# Reading the interface: a minibinder for the LUC7 C-terminal domain

The surface this binder covers is built from helices and their connecting loops, with aromatic and aliphatic side chains lying among several acidic ones. It belongs to the C-terminal domain of LUC7, a glutathione S-transferase-like protein from Fusarium sp. The 77-residue minibinder meets it with two helices and the loop between them.

Target sequence: DAATSAKIRQWISFFDGEVYPHMLDLVIWRVGIAPFDQSTETKALARLEFALDVLEKHLDGRKWLVGDELTLADLTGASSLLWAFMHIIDASERKRFPSVVAWYLRTIETEEVKEVFGPPNLIDVKRVHE

Starting binder: MTTSEMKELLKRMLIETKKEIEELAEELKEEGYGKDPEKIAELLALEKKLYALYKAIGRTLSRMREEERMRERGLIP

All structures and changes in binding here come from computation, not experiment. Each trial makes substitutions in the parent sequence, meaning the best design so far, and is compared with it.

## Trial 1: Y54W/R69M

Making Y54W/R69M in the binder's second helix gives a predicted loss of affinity. In the parent, Y54 rests against the target's S79, L82, V116 and F117, while the binder's R69 forms a salt bridge with target E69. The variant cannot be placed reliably. Tryptophan may be too bulky, and methionine cannot keep the charge pairing, but their effects are not separable.

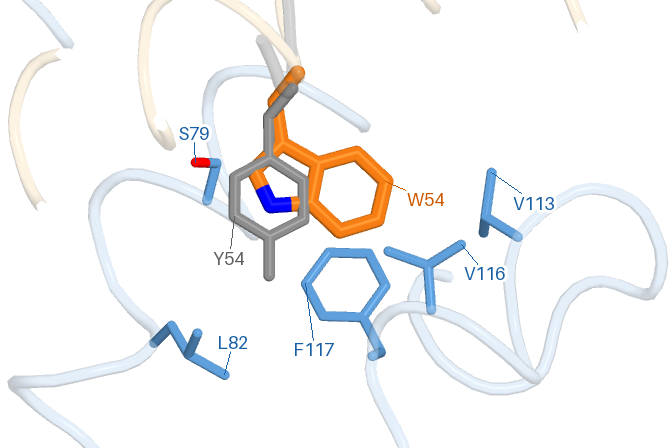
Y54W near target S79, L82, V116 and F117, with the old side chain gray, the new one orange and target residues blue. Only one of the repeated predictions is pictured each time, with dashes for its possible hydrogen bonds; the text goes by what most predictions agree on, which may be fewer bonds.

## Trial 2: E47M/Y54F

The second-helix pair E47M/Y54F is expected to enhance affinity. The binder's E47 lies against target W83 and hydrogen-bonds to target Y20. Methionine keeps the first contact, makes a backbone hydrogen bond to that tyrosine and also reaches target L24. Phenylalanine at 54 stays against the target's S79, V116 and F117, and the binder's I15 and I21 gain contacts with target E115 and W83, respectively.

Both substitutions remove polar groups from largely nonpolar surroundings, a plausible benefit, though neither can take sole credit. Both carry forward.

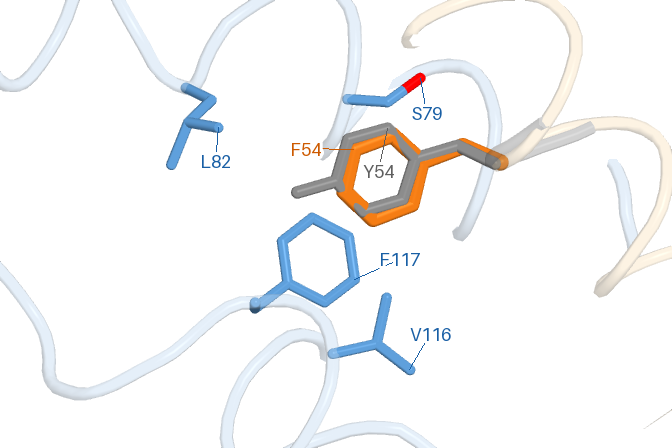
Y54F beside target S79, L82, V116 and F117.

## Trial 3: L14Y

With L14Y in the first helix, the design is less likely to bind, by the model. Leucine sits against target V116, whereas tyrosine only grazes it and target L82. The salt bridge to target E115 passes from the binder's K11 to K7, and the contacts just gained by I15 and I21 disappear. The larger ring may shift how this helix sits.

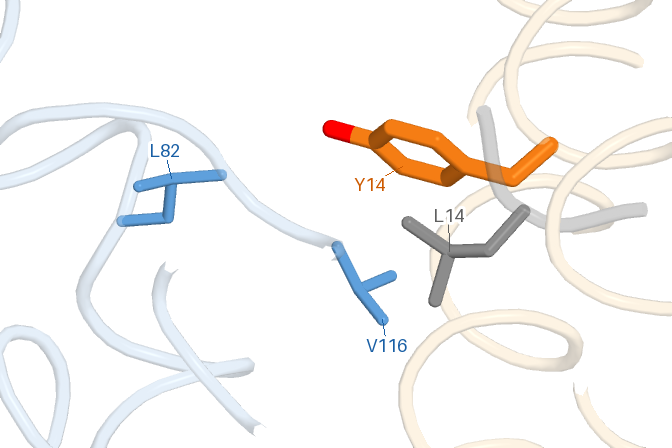
L14Y with target L82 and V116.

## Trial 4: L14Y/G58L

Combining L14Y with G58L in the second helix brings a large predicted loss. The binder's G58 lies just within reach of target L72 and L75, and the variant has no dependable binding position. Since it fares worse than L14Y alone, G58L appears to add harm, perhaps by putting a side chain where the helix approaches the target too closely to fit one.

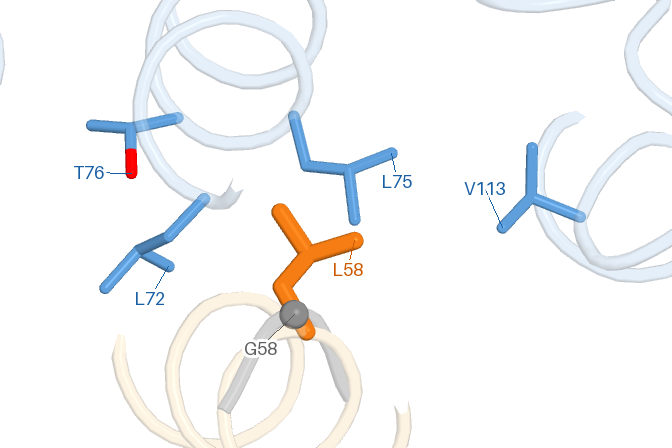
G58L laid onto the earlier design's pose, near target L72, L75, T76 and V113.

## Trial 5: M47Y

M47Y is expected to reduce affinity. The parent's methionine fits against target L24 and W83, but the tyrosine variant's placement is too uncertain to read its contacts. A rigid ring with a polar tip may suit this spot less well than a flexible, nonpolar chain.

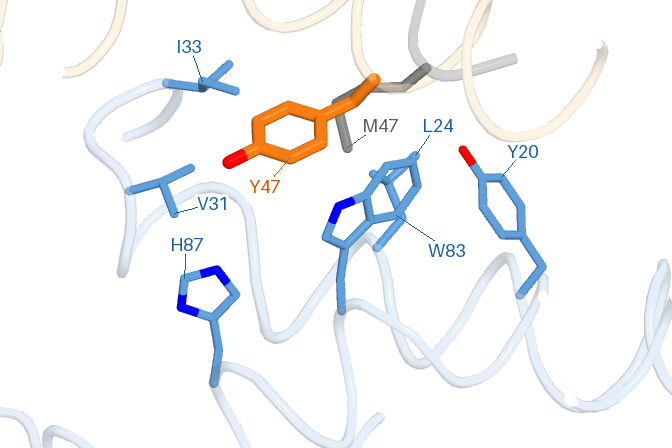
M47Y among target Y20, L24, V31, I33, W83 and H87.

## Trial 6: I15Y

The first-helix substitution I15Y leaves predicted binding essentially unchanged. Isoleucine touches target E115, while tyrosine finds no lasting partner. Elsewhere, the binder's R65 trades a hydrogen bond to the backbone of target L70 for a salt bridge with target E112. The contact at position 15 seems dispensable, and the parent sequence stays.

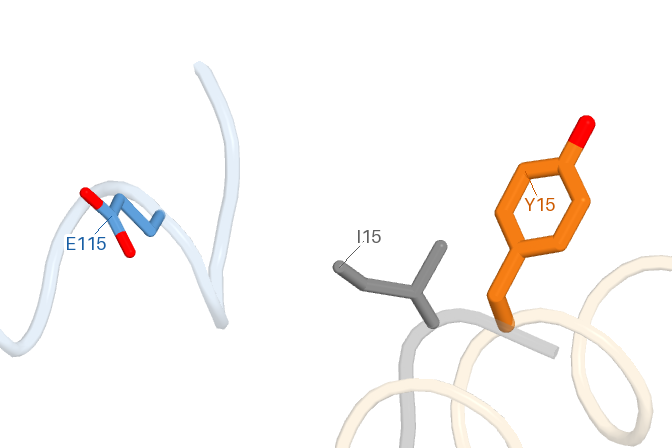
I15Y next to target E115.

## Trial 7: I40G

I40G, early in the second helix, produces a large predicted gain. Isoleucine and glycine both make only glancing contact with target I33. Farther away, the binder's R65 gains a salt bridge with target E112, and its M47 loses contact with target L24.

These contacts do not explain the size of the gain, especially as the same bridge appears with I15Y. Removing a branched side chain might let the helix settle differently. G40 joins the parent sequence.

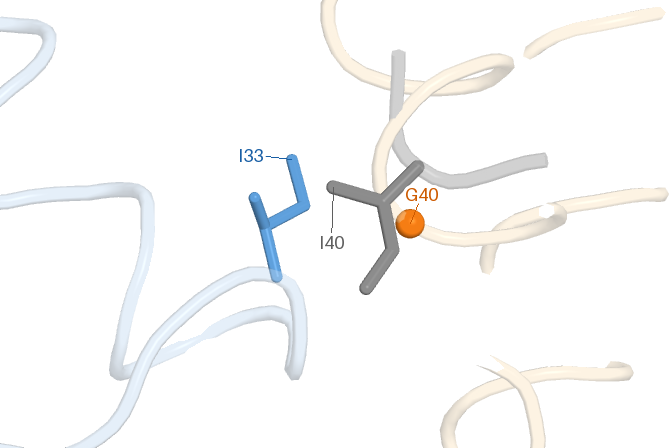
I40G beside target I33.

## Trial 8: Y51R

By the model, Y51R in the middle of the second helix makes binding much less likely. Tyrosine hydrogen-bonds to target D16 and nestles among the target's Y20, T76, S79 and S80. Arginine forms a salt bridge with that aspartate, bonds to both serines and still touches target Y20.

However, the binder's M47 loses its backbone hydrogen bond and its K55 leaves target T76. New polar contacts apparently cannot replace the ring's fit, perhaps because burying a charge is costly.

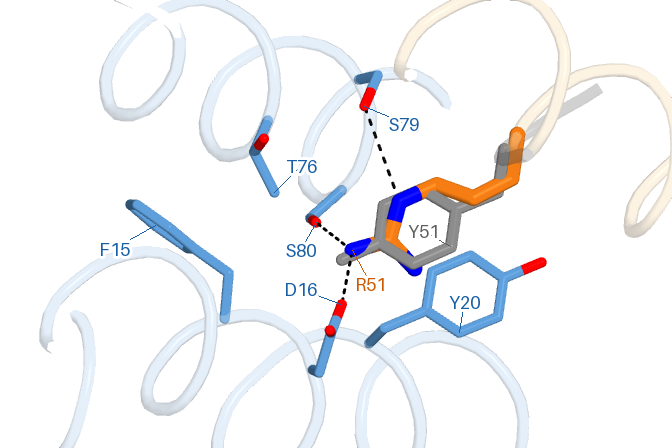
Y51R among target D16, Y20, T76, S79 and S80.

## Trial 9: L28I

L28I, late in the first helix, makes no appreciable difference to predicted affinity. Leucine skims the target's V31, G32 and I33, while isoleucine settles against G32 in that stretch. These similar side chains seem interchangeable here, and the parent keeps leucine.

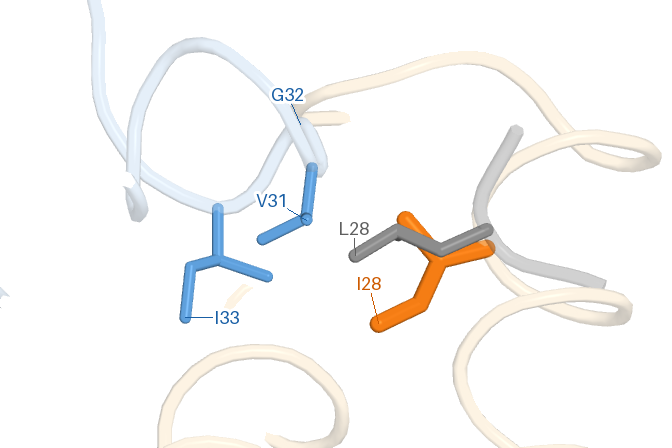
L28I alongside target V31, G32 and I33.

## Trial 10: Y51D/R69V

A large predicted loss follows Y51D/R69V. Aspartate at 51 still touches target Y20 but gives up tyrosine's other packing and puts a negative charge near target D16. Valine at 69 loses the salt bridge to target E69. Repulsion and lost packing at 51 are plausible causes, though either substitution may contribute.

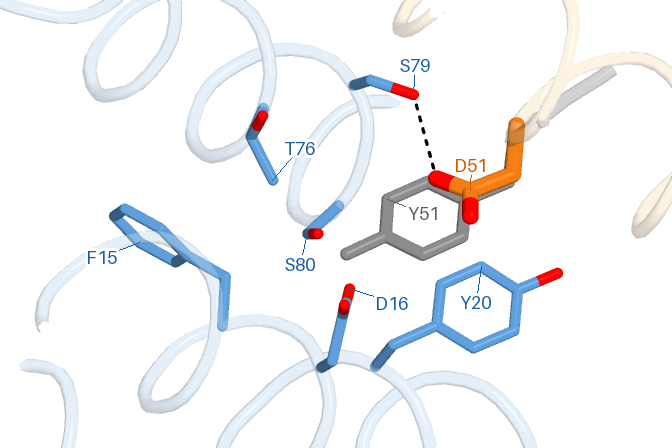
Y51D with target D16, Y20, T76, S79 and S80.

## Trial 11: K18L/L61I

K18L/L61I, one substitution in each helix, is expected to reduce affinity. The binder's K18 donates hydrogen bonds to the backbone of target V116 and F117, which a leucine side chain cannot do. Position 61 touches target E112 before and after. The contacts point toward the missing lysine, without isolating it.

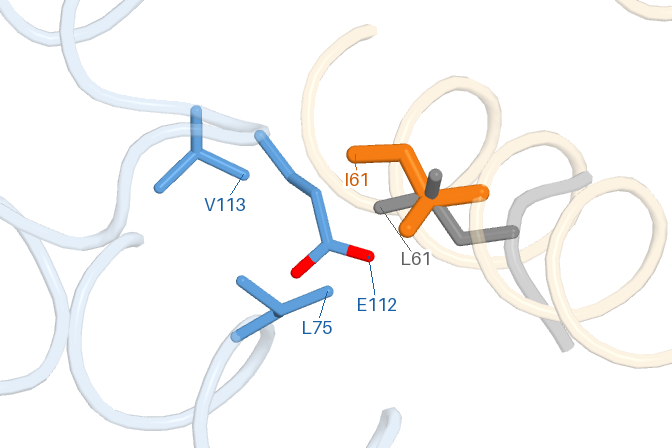
L61I near target L75, E112 and V113.

## Trial 12: K18M/K55R

The K18M/K55R variant is less likely to bind, by the model. Methionine at 18 merely brushes target V116 and F117, without lysine's hydrogen bonds. Arginine at 55 preserves the salt bridge to target D16 but leans on target L72 instead of T76. Losing K18 is a possible cause shared with the previous trial, although again a second substitution accompanies it.

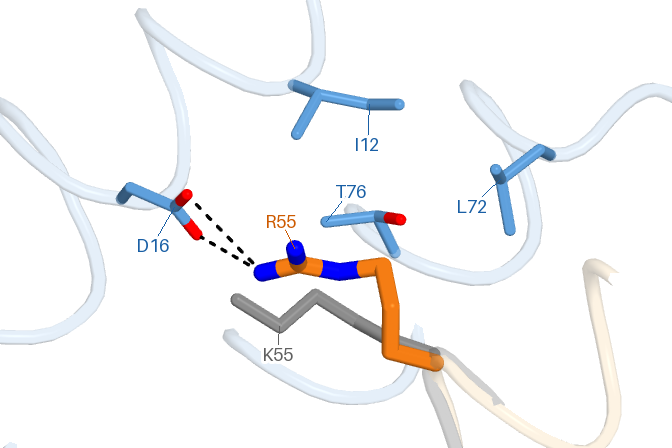
K55R among target I12, D16, L72 and T76.

## Trial 13: K11N/F54M

K11N/F54M leads to a predicted loss. The binder's K11 lies along target V116, which the shorter asparagine scarcely reaches. Methionine at 54 meets the same target residues as phenylalanine in this parent: S79, L82, V116 and F117. It may fill that space less snugly than a ring, but the cost could come from either position.

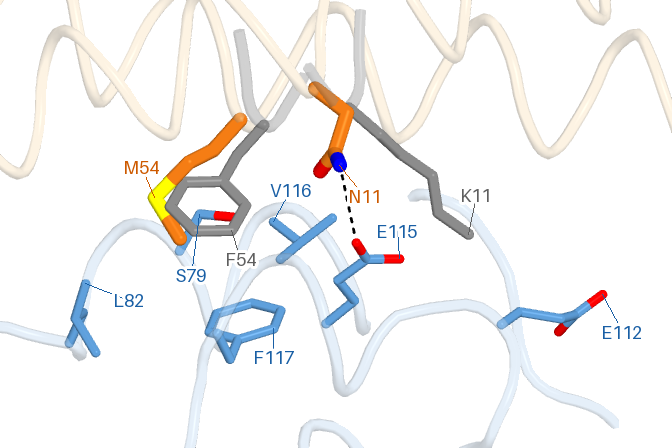
F54M and K11N with target S79, L82, E112, E115, V116 and F117.

## Trial 14: L43Y/K55N

The second-helix pair L43Y/K55N is expected to reduce affinity sharply. Tyrosine at 43 keeps leucine's contact with target I33 and adds target V31. Asparagine at 55 hydrogen-bonds to target T76 but forfeits the salt bridge with target D16. That missing charge pair is a likely explanation, though the bulkier tyrosine could also be responsible.

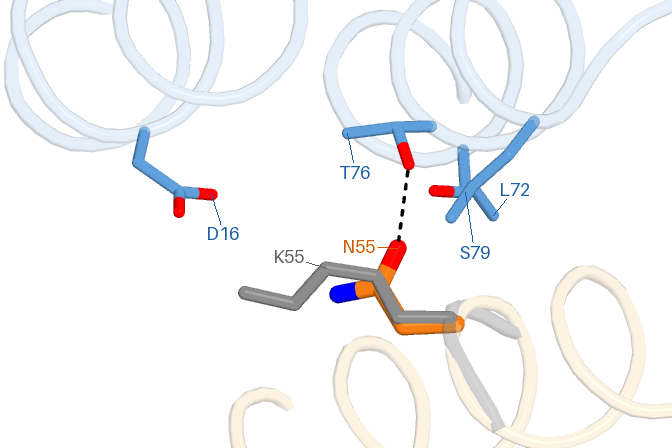
K55N near target D16, L72, T76 and S79.

## Trial 15: M47F/Y51T

With M47F/Y51T, the predicted loss is large. Phenylalanine at 47 contacts target L24 and W83 but lacks the parent's backbone hydrogen bond to target Y20. Threonine at 51 hardly reaches that tyrosine and loses the bond to target D16. The binder's F54 and K55 also shed packing, suggesting disruption across the middle of the interface.

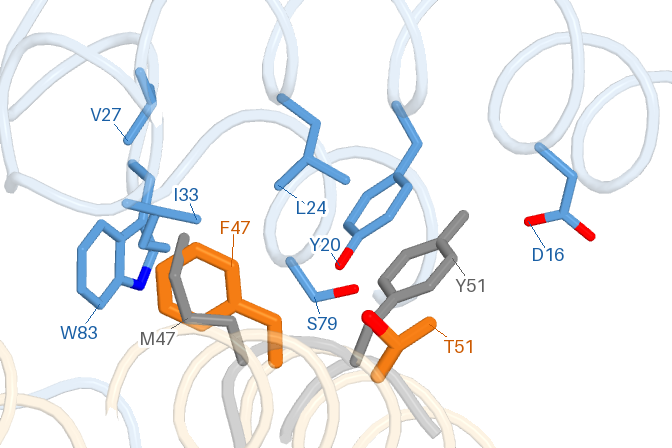
M47F and Y51T among target D16, Y20, L24, S79 and W83.

## Trial 16: L28I/M64E

L28I/M64E yields a predicted gain. Isoleucine at 28 again settles against target G32, while position 64 in the second helix has no persistent target contact with either side chain. The binder's loop residue Y33 gains a hydrogen bond to the backbone of target R30, and its L43 reaches target V31.

Because L28I alone is neutral, the benefit appears to need M64E, by itself or in combination. Glutamate might favor the helix by pairing with nearby binder arginines, but the contacts do not establish this. Both substitutions are kept.

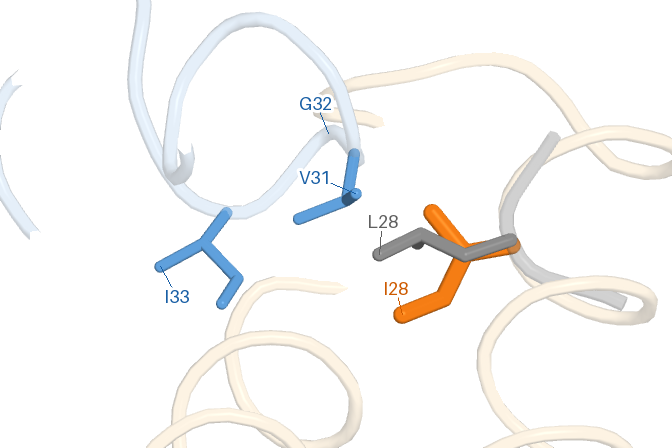
L28I beside target V31, G32 and I33.

## The resulting design: L28I/I40G/E47M/Y54F/M64E

The design from trial 16 ranks best overall, with a large predicted gain over the start.

Final binder: MTTSEMKELLKRMLIETKKEIEELAEEIKEEGYGKDPEKGAELLALMKKLYALFKAIGRTLSREREEERMRERGLIP

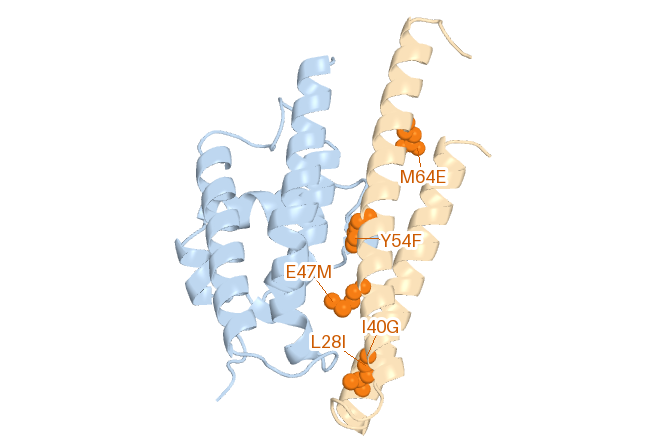
The whole final complex, with the target pale blue, the binder pale orange and side chains that differ from the start as orange spheres.

## What this target wants from a binder

The predictions favor a second helix centered on Y51, whose ring packs among target Y20, T76, S79 and S80 while its hydroxyl bonds to target D16. Every variant replacing it shows a large predicted loss. Around it, they favor flexible, nonpolar M47 against target W83, aromatic F54 against target L82, V116 and F117, and positive K55 opposite target D16.

On the binder's first helix, the preferred arrangement puts L14 and the long chain of K11 against target V116, with K18 bonding to the target backbone. The evidence for the lysines and F54 comes only from paired substitutions. At the margins, the model favors glycine at binder position 40 and glutamate at 64 alongside isoleucine at 28, for reasons that remain unclear.

The predictions argue against tyrosine at binder positions 14 and 47, against charged or short side chains at 51 and, more tentatively, against extra bulk at 54 and 58.